Engineer: The target is the osmotically-inducible lipoprotein OsmE from Stutzerimonas nitrititolerans: MLKHAFIAIGLVTAVSGCASNSQNPLDRVTYRGEPLVKDVKHGMSQERVLALGGEPSSVTPRTARPGLCQEYVLYHDGHETPYYVTFDSSGHVDGKGFLTCAQMEENQR

The starting binder is a nanobody, numbered sequentially along its chain: EVQLVESGGGLVQPGGSLRLSCAASGVTLPIVAMGWFRQAPGKGREFVATHSSSGGTERTNYADSVKGRFTISRDNAGNSVYLQMNSLRAEDTAVYYCLFLGRTTGGPILYEMYWGQGTQVTVSS

A model of the two together, with the target as the first chain:
């Protein structure tokens, strides 16, 4: 398991010596009951996401394209796991995953 | 209505400097992030720099192409953001757009992104 878990499997060897942030594949199982994980869909409005998850820990403008990234912290059994939701320039979800916004942006470098 | 006005663009020789300013008016909500993007002819809008205070921690971020040459800053008393551009190169030629990210209050939370109209920067000998 990679330090952010699973993705080390897929990304460990793909990256020509470049470090990339990976997410733990078991987090999708661990957090499957979380509204942000199970109910957030591609194309969903920002209003709907915020109703599901409340106020994110932080929000930043995206760098790879216009839009914004909302960062949450999910809790399970005393552990904290970052969870991002990204929005395109029209305010609709186009990504989500078990990374901080900063880690997600680094992967897009 | 929120309006962003960029200024400070112009023609400059390679190696020169410019300072861009962006002033927001009509702001009635907290501003949690500010930044700069640019667009060269025939290209998409490209990230330059951001300054965020979301979550209570100040963070800055720069595109690799401008690190060490450009500095983003803000006016803590007002709704202004700045971009100090040093050691300018021909590839910095673009229309520069500021952005502000606001957080609504008093109802459902939403994050709203505002863009300026742009200011031209031309780096040419």
């Amino acid at each position: 398991m990679l330090k952010h878990a699973f993705i080390a499997i897929g990304l460990v060897t793909a990256v020509s010596g470049c470090a990339s942030n990976s997410q733990n594949p078991l987090d999708r199982v661990t957090y499957r009951g979380e509204p942000l994980v199970k109910d957030v869909k591609h194309g969903m409005s920002q209003e709907r996401v915020l109703a599901l998850g409340g106020e994110p820990s932080s929000v930043t403008p995206r760098t790879a394209r216009p839009g914004l990234c909302q960062e949450y912290v999910l809790y399970h059994d005393g552990h904290e796991t970052p969870y991002y939701v990204t929005f395109d320039s029209s305010g609709h979800v186009d990504g989500k995953g078990f990374l901080t916004c900063a880690q997600m942006e680094e992967n897009q470098r | 209505e929120v309006q962003l006005v960029e200024s400070g663009g112009g023609l400059v020789q390679p190696g020169g400097s410019l300072r861009l300013s962006c002033a927001a008016s009509g702001v009635t909500l907290p501003i949690v992030a500010m930044g700069w993007f640019r667009q060269a002819p025939g290209k998409g809008r490209e990230f330059v720099a951001t300054h965020s205070s979301s979550g209570g921690t100040e963070r800055t971020n720069y595109a690799d192409s401008v690190k060490g040459r450009f500095t983003i800053s803000r006016d803590n008393a007002g709704n202004s953001v700045y971009l100090q551009m040093n050691s300018l190169r021909a590839e910095d030629t673009a229309v520069y757009y500021c952005l502000f990210l606001g957080r609504t209050t008093g109802g459902p939370i939403l994050y709203e992104m505002y863009w300026g109209q742009g200011t031209q920067v031309t780096v040419s000998s």

Analyst: All structures and outcomes here are a model's predictions, plausible but unverified by measurement.

Engineer: How does binding shift, if at all, with the binder mutations R to K at position 103 and M to E at position 113?

Analyst: Predicted binding shifts sharply downward. In CDR3, R103 forms a salt bridge with target E55, while M113 rests against target P61, G67 and L68. The variant has no reliable modelled placement, so contacts cannot explain the loss. The starting design remains the template.

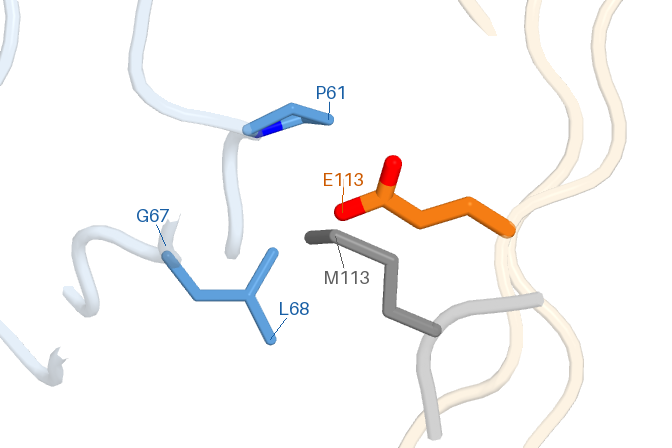
M to E at binder position 113 near target P61, G67 and L68, with the old side chain gray, the new one orange and target residues blue. In every panel, a dashed line is a polar contact in that particular model; some don't hold up in repeat predictions, and the text doesn't count them.

Engineer: Tell me plainly whether G to S at position 55 with R to V at position 59 helps or harms.

Analyst: It harms predicted binding badly. These CDR2 residues only graze the target: G55 at S57 and S58, R59 at S58. The serine still brushes target S57, the valine makes no lasting contact, and binder S54 stops leaning on target V59. The damage may be indirect, through loop shape.

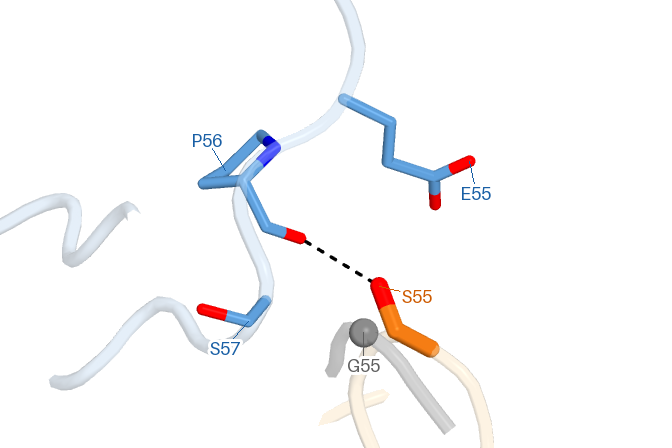
G to S at position 55 near target E55, P56 and S57, with the old binder laid onto the new pose.

Engineer: What happens with S to T at position 54 and G to S at position 55?

Analyst: Binding probably deteriorates. Binder S54 touches target S58 and V59 and hydrogen-bonds to the V59 backbone. Threonine keeps only the S58 contact, while the new serine just skims target S57. Binder P108 gains target E47, but the lost hydrogen bond may matter more.

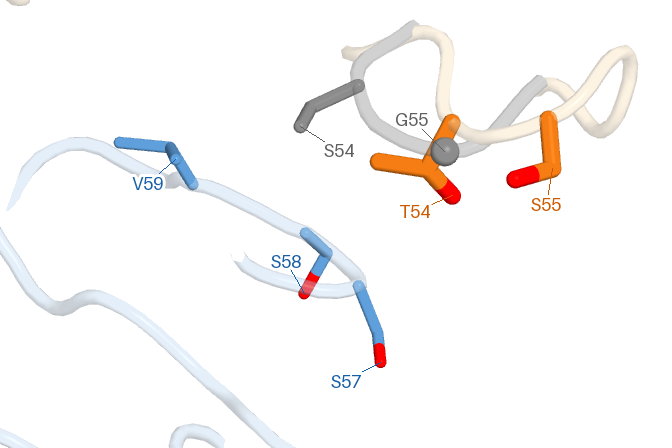
S to T at position 54 and G to S at position 55, beside target S57, S58 and V59.

Engineer: If the binder carried P to S at position 30 and L to R at position 110, would binding get stronger?

Analyst: Yes, it is predicted to, and this variant becomes the template. Position 30 in CDR1 makes no steady contact either way. In CDR3, L110 lies against target Q46 and E47, whereas arginine only brushes Q46 and L50. Binder I109 gains target L50. A positive charge may suit the neighbourhood of acidic E47, but neither mutation can be credited alone.

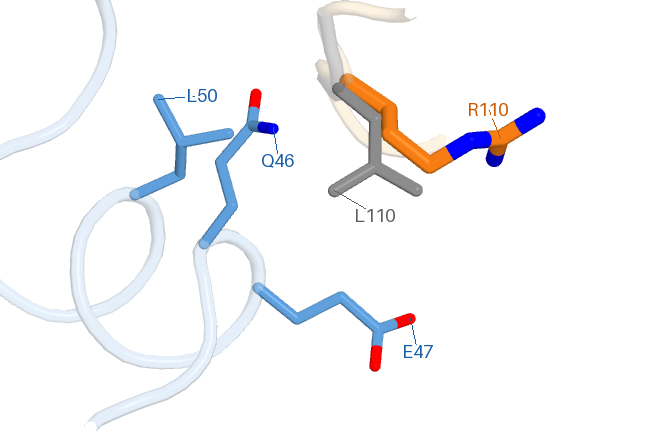
L to R at position 110, near target Q46, E47 and L50.

Engineer: Tell me what G to D at position 55 with L to Y at position 99 does to affinity.

Analyst: It lowers predicted affinity. Tyrosine touches target P61 as leucine does, and the aspartate has no steady partner. Binder A33 loses target P61, and binder S54 loses both target S58 and its hydrogen bond to V59. Either mutation could be displacing these neighbours.

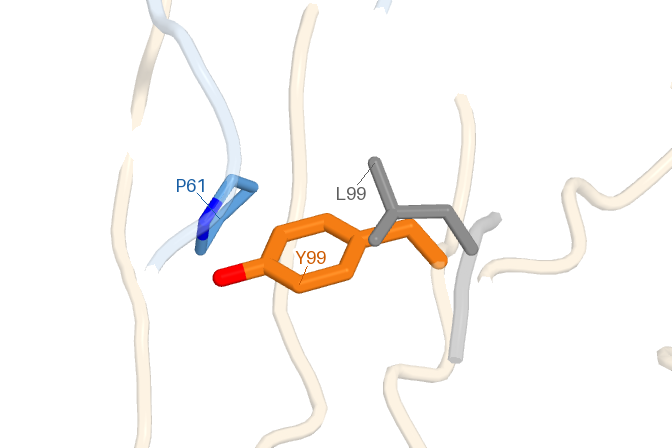
L to Y at position 99, beside target P61.

Engineer: How is the favourability of binding affected by L to I at position 99, L to Y at position 101 and M to E at position 113?

Analyst: It goes down in the model. In CDR3, I99 gives up target P61, and position 101 trades target V59 and T60 for L68 while keeping P61. E113 replaces methionine's nonpolar contacts with hydrogen bonds to target S89 and the G67 backbone. Binder R110 gains target E47. These mixed changes don't identify a cause.

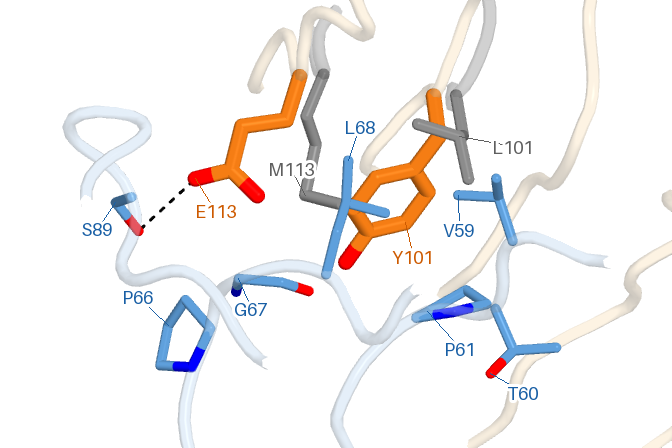
L to Y at position 101 and M to E at position 113, among target V59, P61, G67, L68 and S89.

Engineer: How does binding shift with A to L at position 33 and L to W at position 101?

Analyst: It shifts far downward in the prediction, with no dependable pose. Binder A33, in CDR1, and L101 both touch target P61, and L101 also covers V59 and T60. Enlarging both at once may crowd the proline.

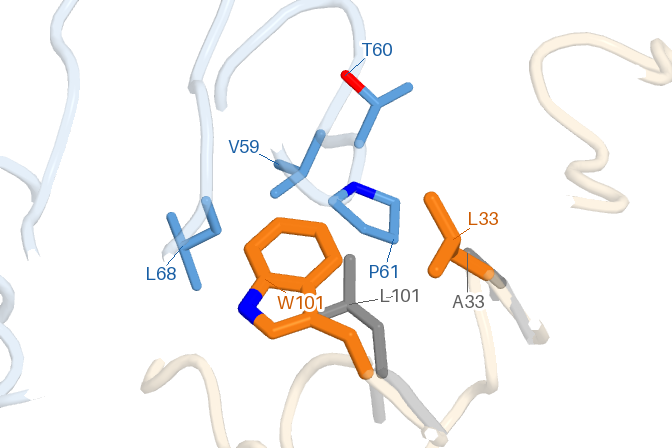
A to L at position 33 and L to W at position 101, laid onto the template's pose near target V59, T60 and P61.

Engineer: Does R to W at position 110 with Y to L at position 111 help or harm?

Analyst: It is expected to harm binding severely, and the model cannot settle on a complex. R110 touches the target only lightly, but binder Y111 lies against target L50, P56 and V59, hydrogen-bonds to E55, and bonds through its backbone to Q46. Leucine lacks both ring and hydroxyl, a plausible cost, though the tryptophan may contribute.

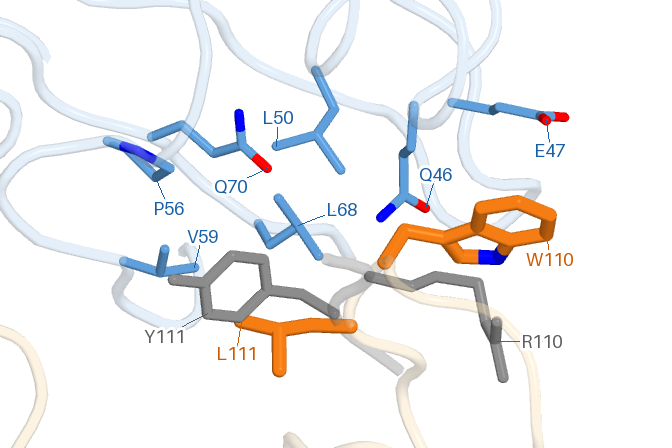
R to W at position 110 and Y to L at position 111, near target Q46, E47, L50 and V59.

Engineer: What happens with G to L at position 55 and I to W at position 109?

Analyst: Binding probably deteriorates a great deal. The leucine settles against target S57, and the CDR3 tryptophan adds target G54 to isoleucine's L50 and E55. However, binder S54 leaves target V59 and bonds to the S57 backbone instead, and binder Y111 loses its bond to target E55. The added bulk seems to disturb existing interactions.

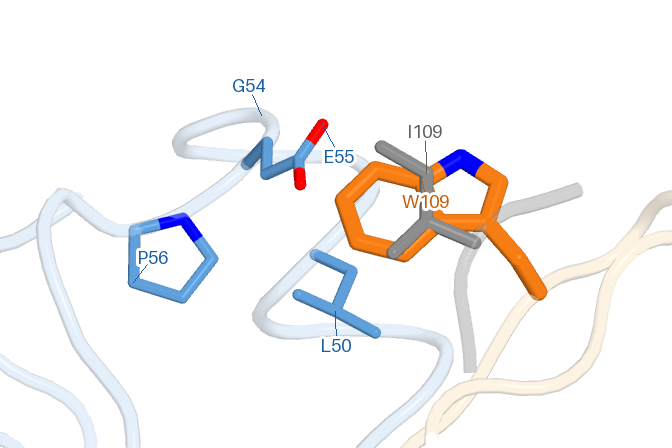
I to W at position 109, beside target L50, G54, E55 and P56.

Engineer: Would binding strengthen with L to Y at position 101, R to H at position 103 and R to Q at position 110?

Analyst: No, it is predicted to weaken greatly, with no trustworthy placement. Histidine is short and mostly neutral, so it would struggle to replace R103's salt bridge with target E55. Glutamine removes another positive charge near target E47. Both are suspects, but neither can be separated from the tyrosine.

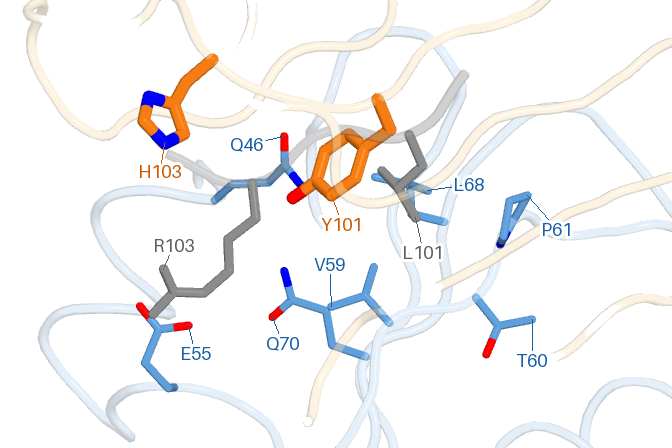
L to Y at position 101 and R to H at position 103, near target E55, V59, P61 and L68.

Engineer: What do I to W at position 109 and Y to Q at position 111 do to affinity?

Analyst: They lower computed affinity steeply, and the pose is unresolved. In the template, both residues touch target L50 and E55. Glutamine can hydrogen-bond, but it has no broad face for the nonpolar patch beneath tyrosine. The tryptophan may share the blame.

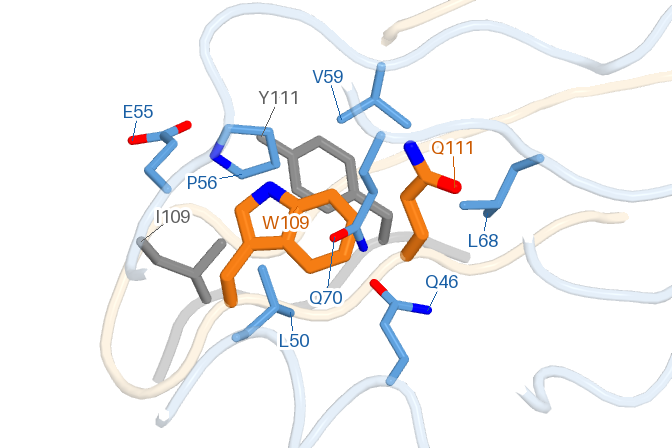
I to W at position 109 and Y to Q at position 111, laid onto the template's pose near target L50, E55 and V59.

Engineer: How is the favourability of binding affected by G to Y at position 55 and Y to V at position 111?

Analyst: It falls a long way in the model. The new tyrosine touches target P56 and S57 and bonds to the E55 backbone. V111 keeps the backbone bond to target Q46 and reaches L68, but abandons L50, E55, P56 and V59. Binder I109 and R110 gain target E47, while binder S54 loses target V59 and binder A33 loses target P61. The new contacts apparently cannot replace the old.

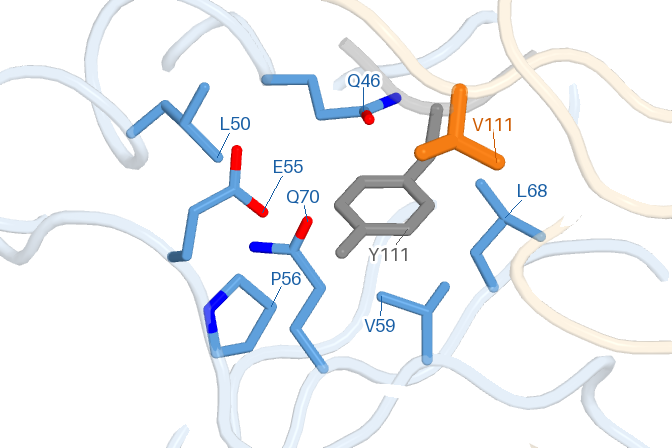
Y to V at position 111, among target Q46, L50, V59 and L68.

Engineer: How does binding shift with L to I at position 99, L to Y at position 101 and R to K at position 103?

Analyst: Predicted binding shifts upward, making this the template. I99 leaves target P61, Y101 spans target P61 and L68, and K103 preserves the salt bridge to target E55. Binder framework residue F37 gains target R65 and P66, and binder M113 gains P66. Binder S54 and I109 shed some contact. A closer fit to the loop around target P66 may explain the gain. Each mutation also appears in a poorer variant, so the combination seems to matter.

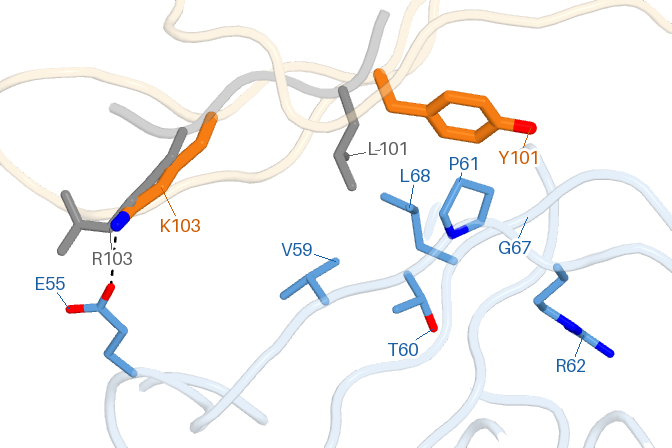
L to Y at position 101 and R to K at position 103, near target E55, P61 and L68.

Engineer: Does E to Y at position 112 with M to E at position 113 help or harm?

Analyst: It helps predicted binding, and both mutations join the template. Position 112 has no steady contact before or after. M113 touches target P66, G67, L68 and S89, while glutamate hydrogen-bonds to S89 and the G67 backbone. Binder Y101 also bonds to that backbone, and binder V32 gains target V59, though binder Y111 loses some contact with target Q46 and P56. Earlier E113 variants fare worse and retain E112, so removing the adjacent negative charge may help, but that is not isolated.

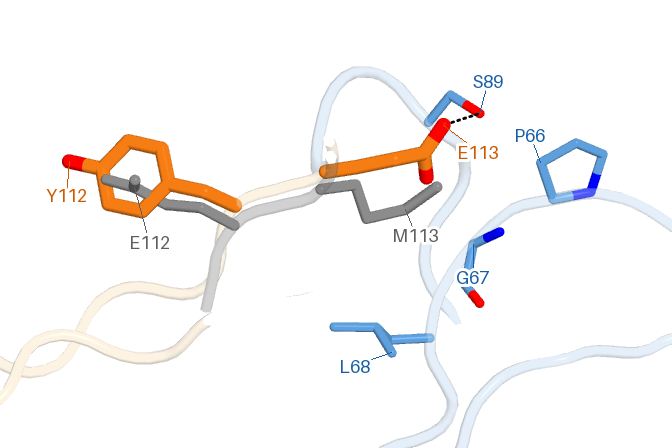
E to Y at position 112 and M to E at position 113, near target P66, G67, L68 and S89.

Engineer: What happens with S to L at position 54 and R to Q at position 110?

Analyst: Binding probably deteriorates. Leucine has no hydroxyl and loses the bond to the target V59 backbone. In this template R110 forms a salt bridge with target E47, which neutral glutamine merely touches. Binder Y111 recovers contact with target Q46 and P56, while binder V32 loses target V59. Either missing polar interaction could explain the decline.

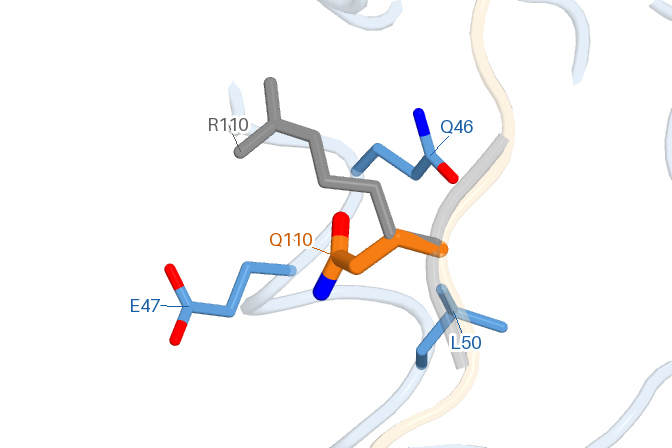
R to Q at position 110, near target Q46, E47 and L50.

Engineer: Would binding strengthen with V to I at position 32, Y to R at position 101 and E to S at position 113?

Analyst: No, it is expected to weaken drastically, and no credible pose emerges. Isoleucine adds bulk beside target V59, arginine replaces the ring against target P61 and L68, and serine may be too short to reach target G67 and S89. Their shares cannot be separated.

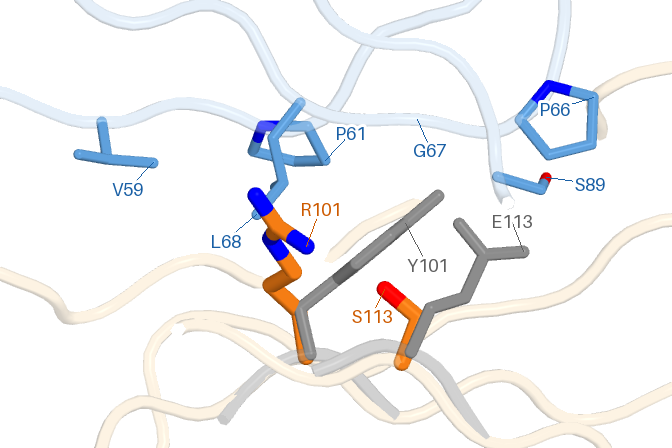
Y to R at position 101 and E to S at position 113, laid onto the template's pose near target P61, G67, L68 and S89.

Engineer: Tell me what A to W at position 33, T to Y at position 50 and Y to W at position 111 do to affinity.

Analyst: They lower predicted affinity. W33 keeps target P61, adds T60 and bonds to the V59 backbone. Y50 in CDR2 extends from target P61 to T63. W111 retains target Q46, V59 and L68 but loses L50. Binder V32 and I109 also lose contacts, and K103's salt bridge to target E55 breaks. The larger rings may push the binder out of register.

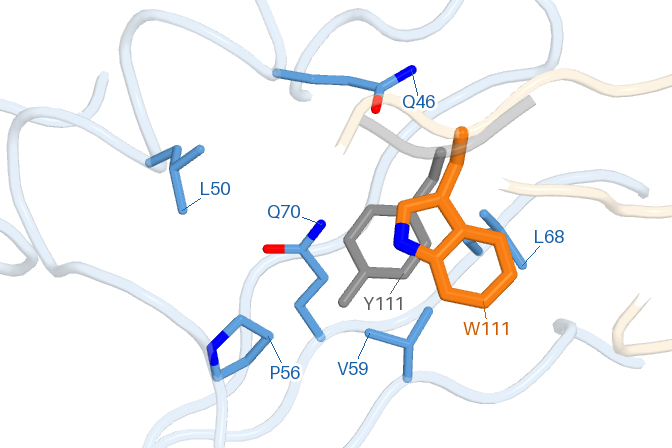
Y to W at position 111, among target Q46, L50, V59 and L68.

Engineer: Which design comes out best overall?

Analyst: The current template, predicted to bind far better than the start, with a confidently modelled interface. It carries S30, I99, Y101, K103, R110, Y112 and E113: EVQLVESGGGLVQPGGSLRLSCAASGVTLSIVAMGWFRQAPGKGREFVATHSSSGGTERTNYADSVKGRFTISRDNAGNSVYLQMNSLRAEDTAVYYCIFYGKTTGGPIRYYEYWGQGTQVTVSS

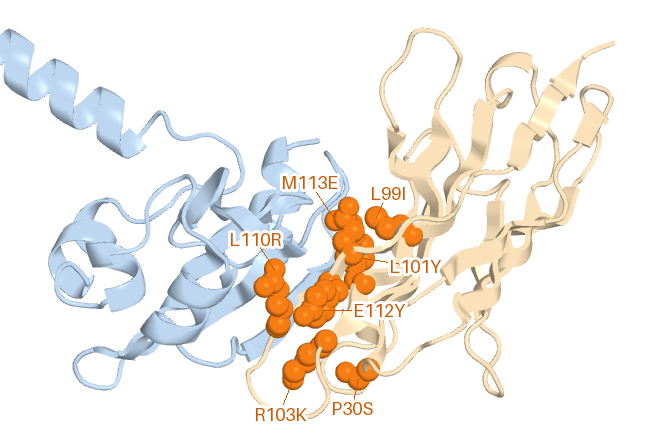
The final complex, with the target pale blue, the binder pale orange and side chains that differ from the start as orange spheres.

Engineer: What does this target want from a binder?

Analyst: The predictions favor an interface carried mainly by CDR3, with tyrosine at 111 over target L50, V59 and L68, and tyrosine at 101 across target P61, G67 and L68. They favor positive side chains at 103 and 110, facing target E55 and E47, and glutamate at 113 bonding to target G67 and S89, alongside a neutral 112. Binder A33, T50 and S52 stay small around target P61, S54 bonds to the target V59 backbone, and framework F37, F47 and W115 support the target loop around T63 to P66.

They disfavor replacing binder G55 or Y111, removing those positive charges, and adding bulk at binder positions 33 or 109. Every variant combines mutations, so these preferences are inferences that may depend on the surrounding sequence.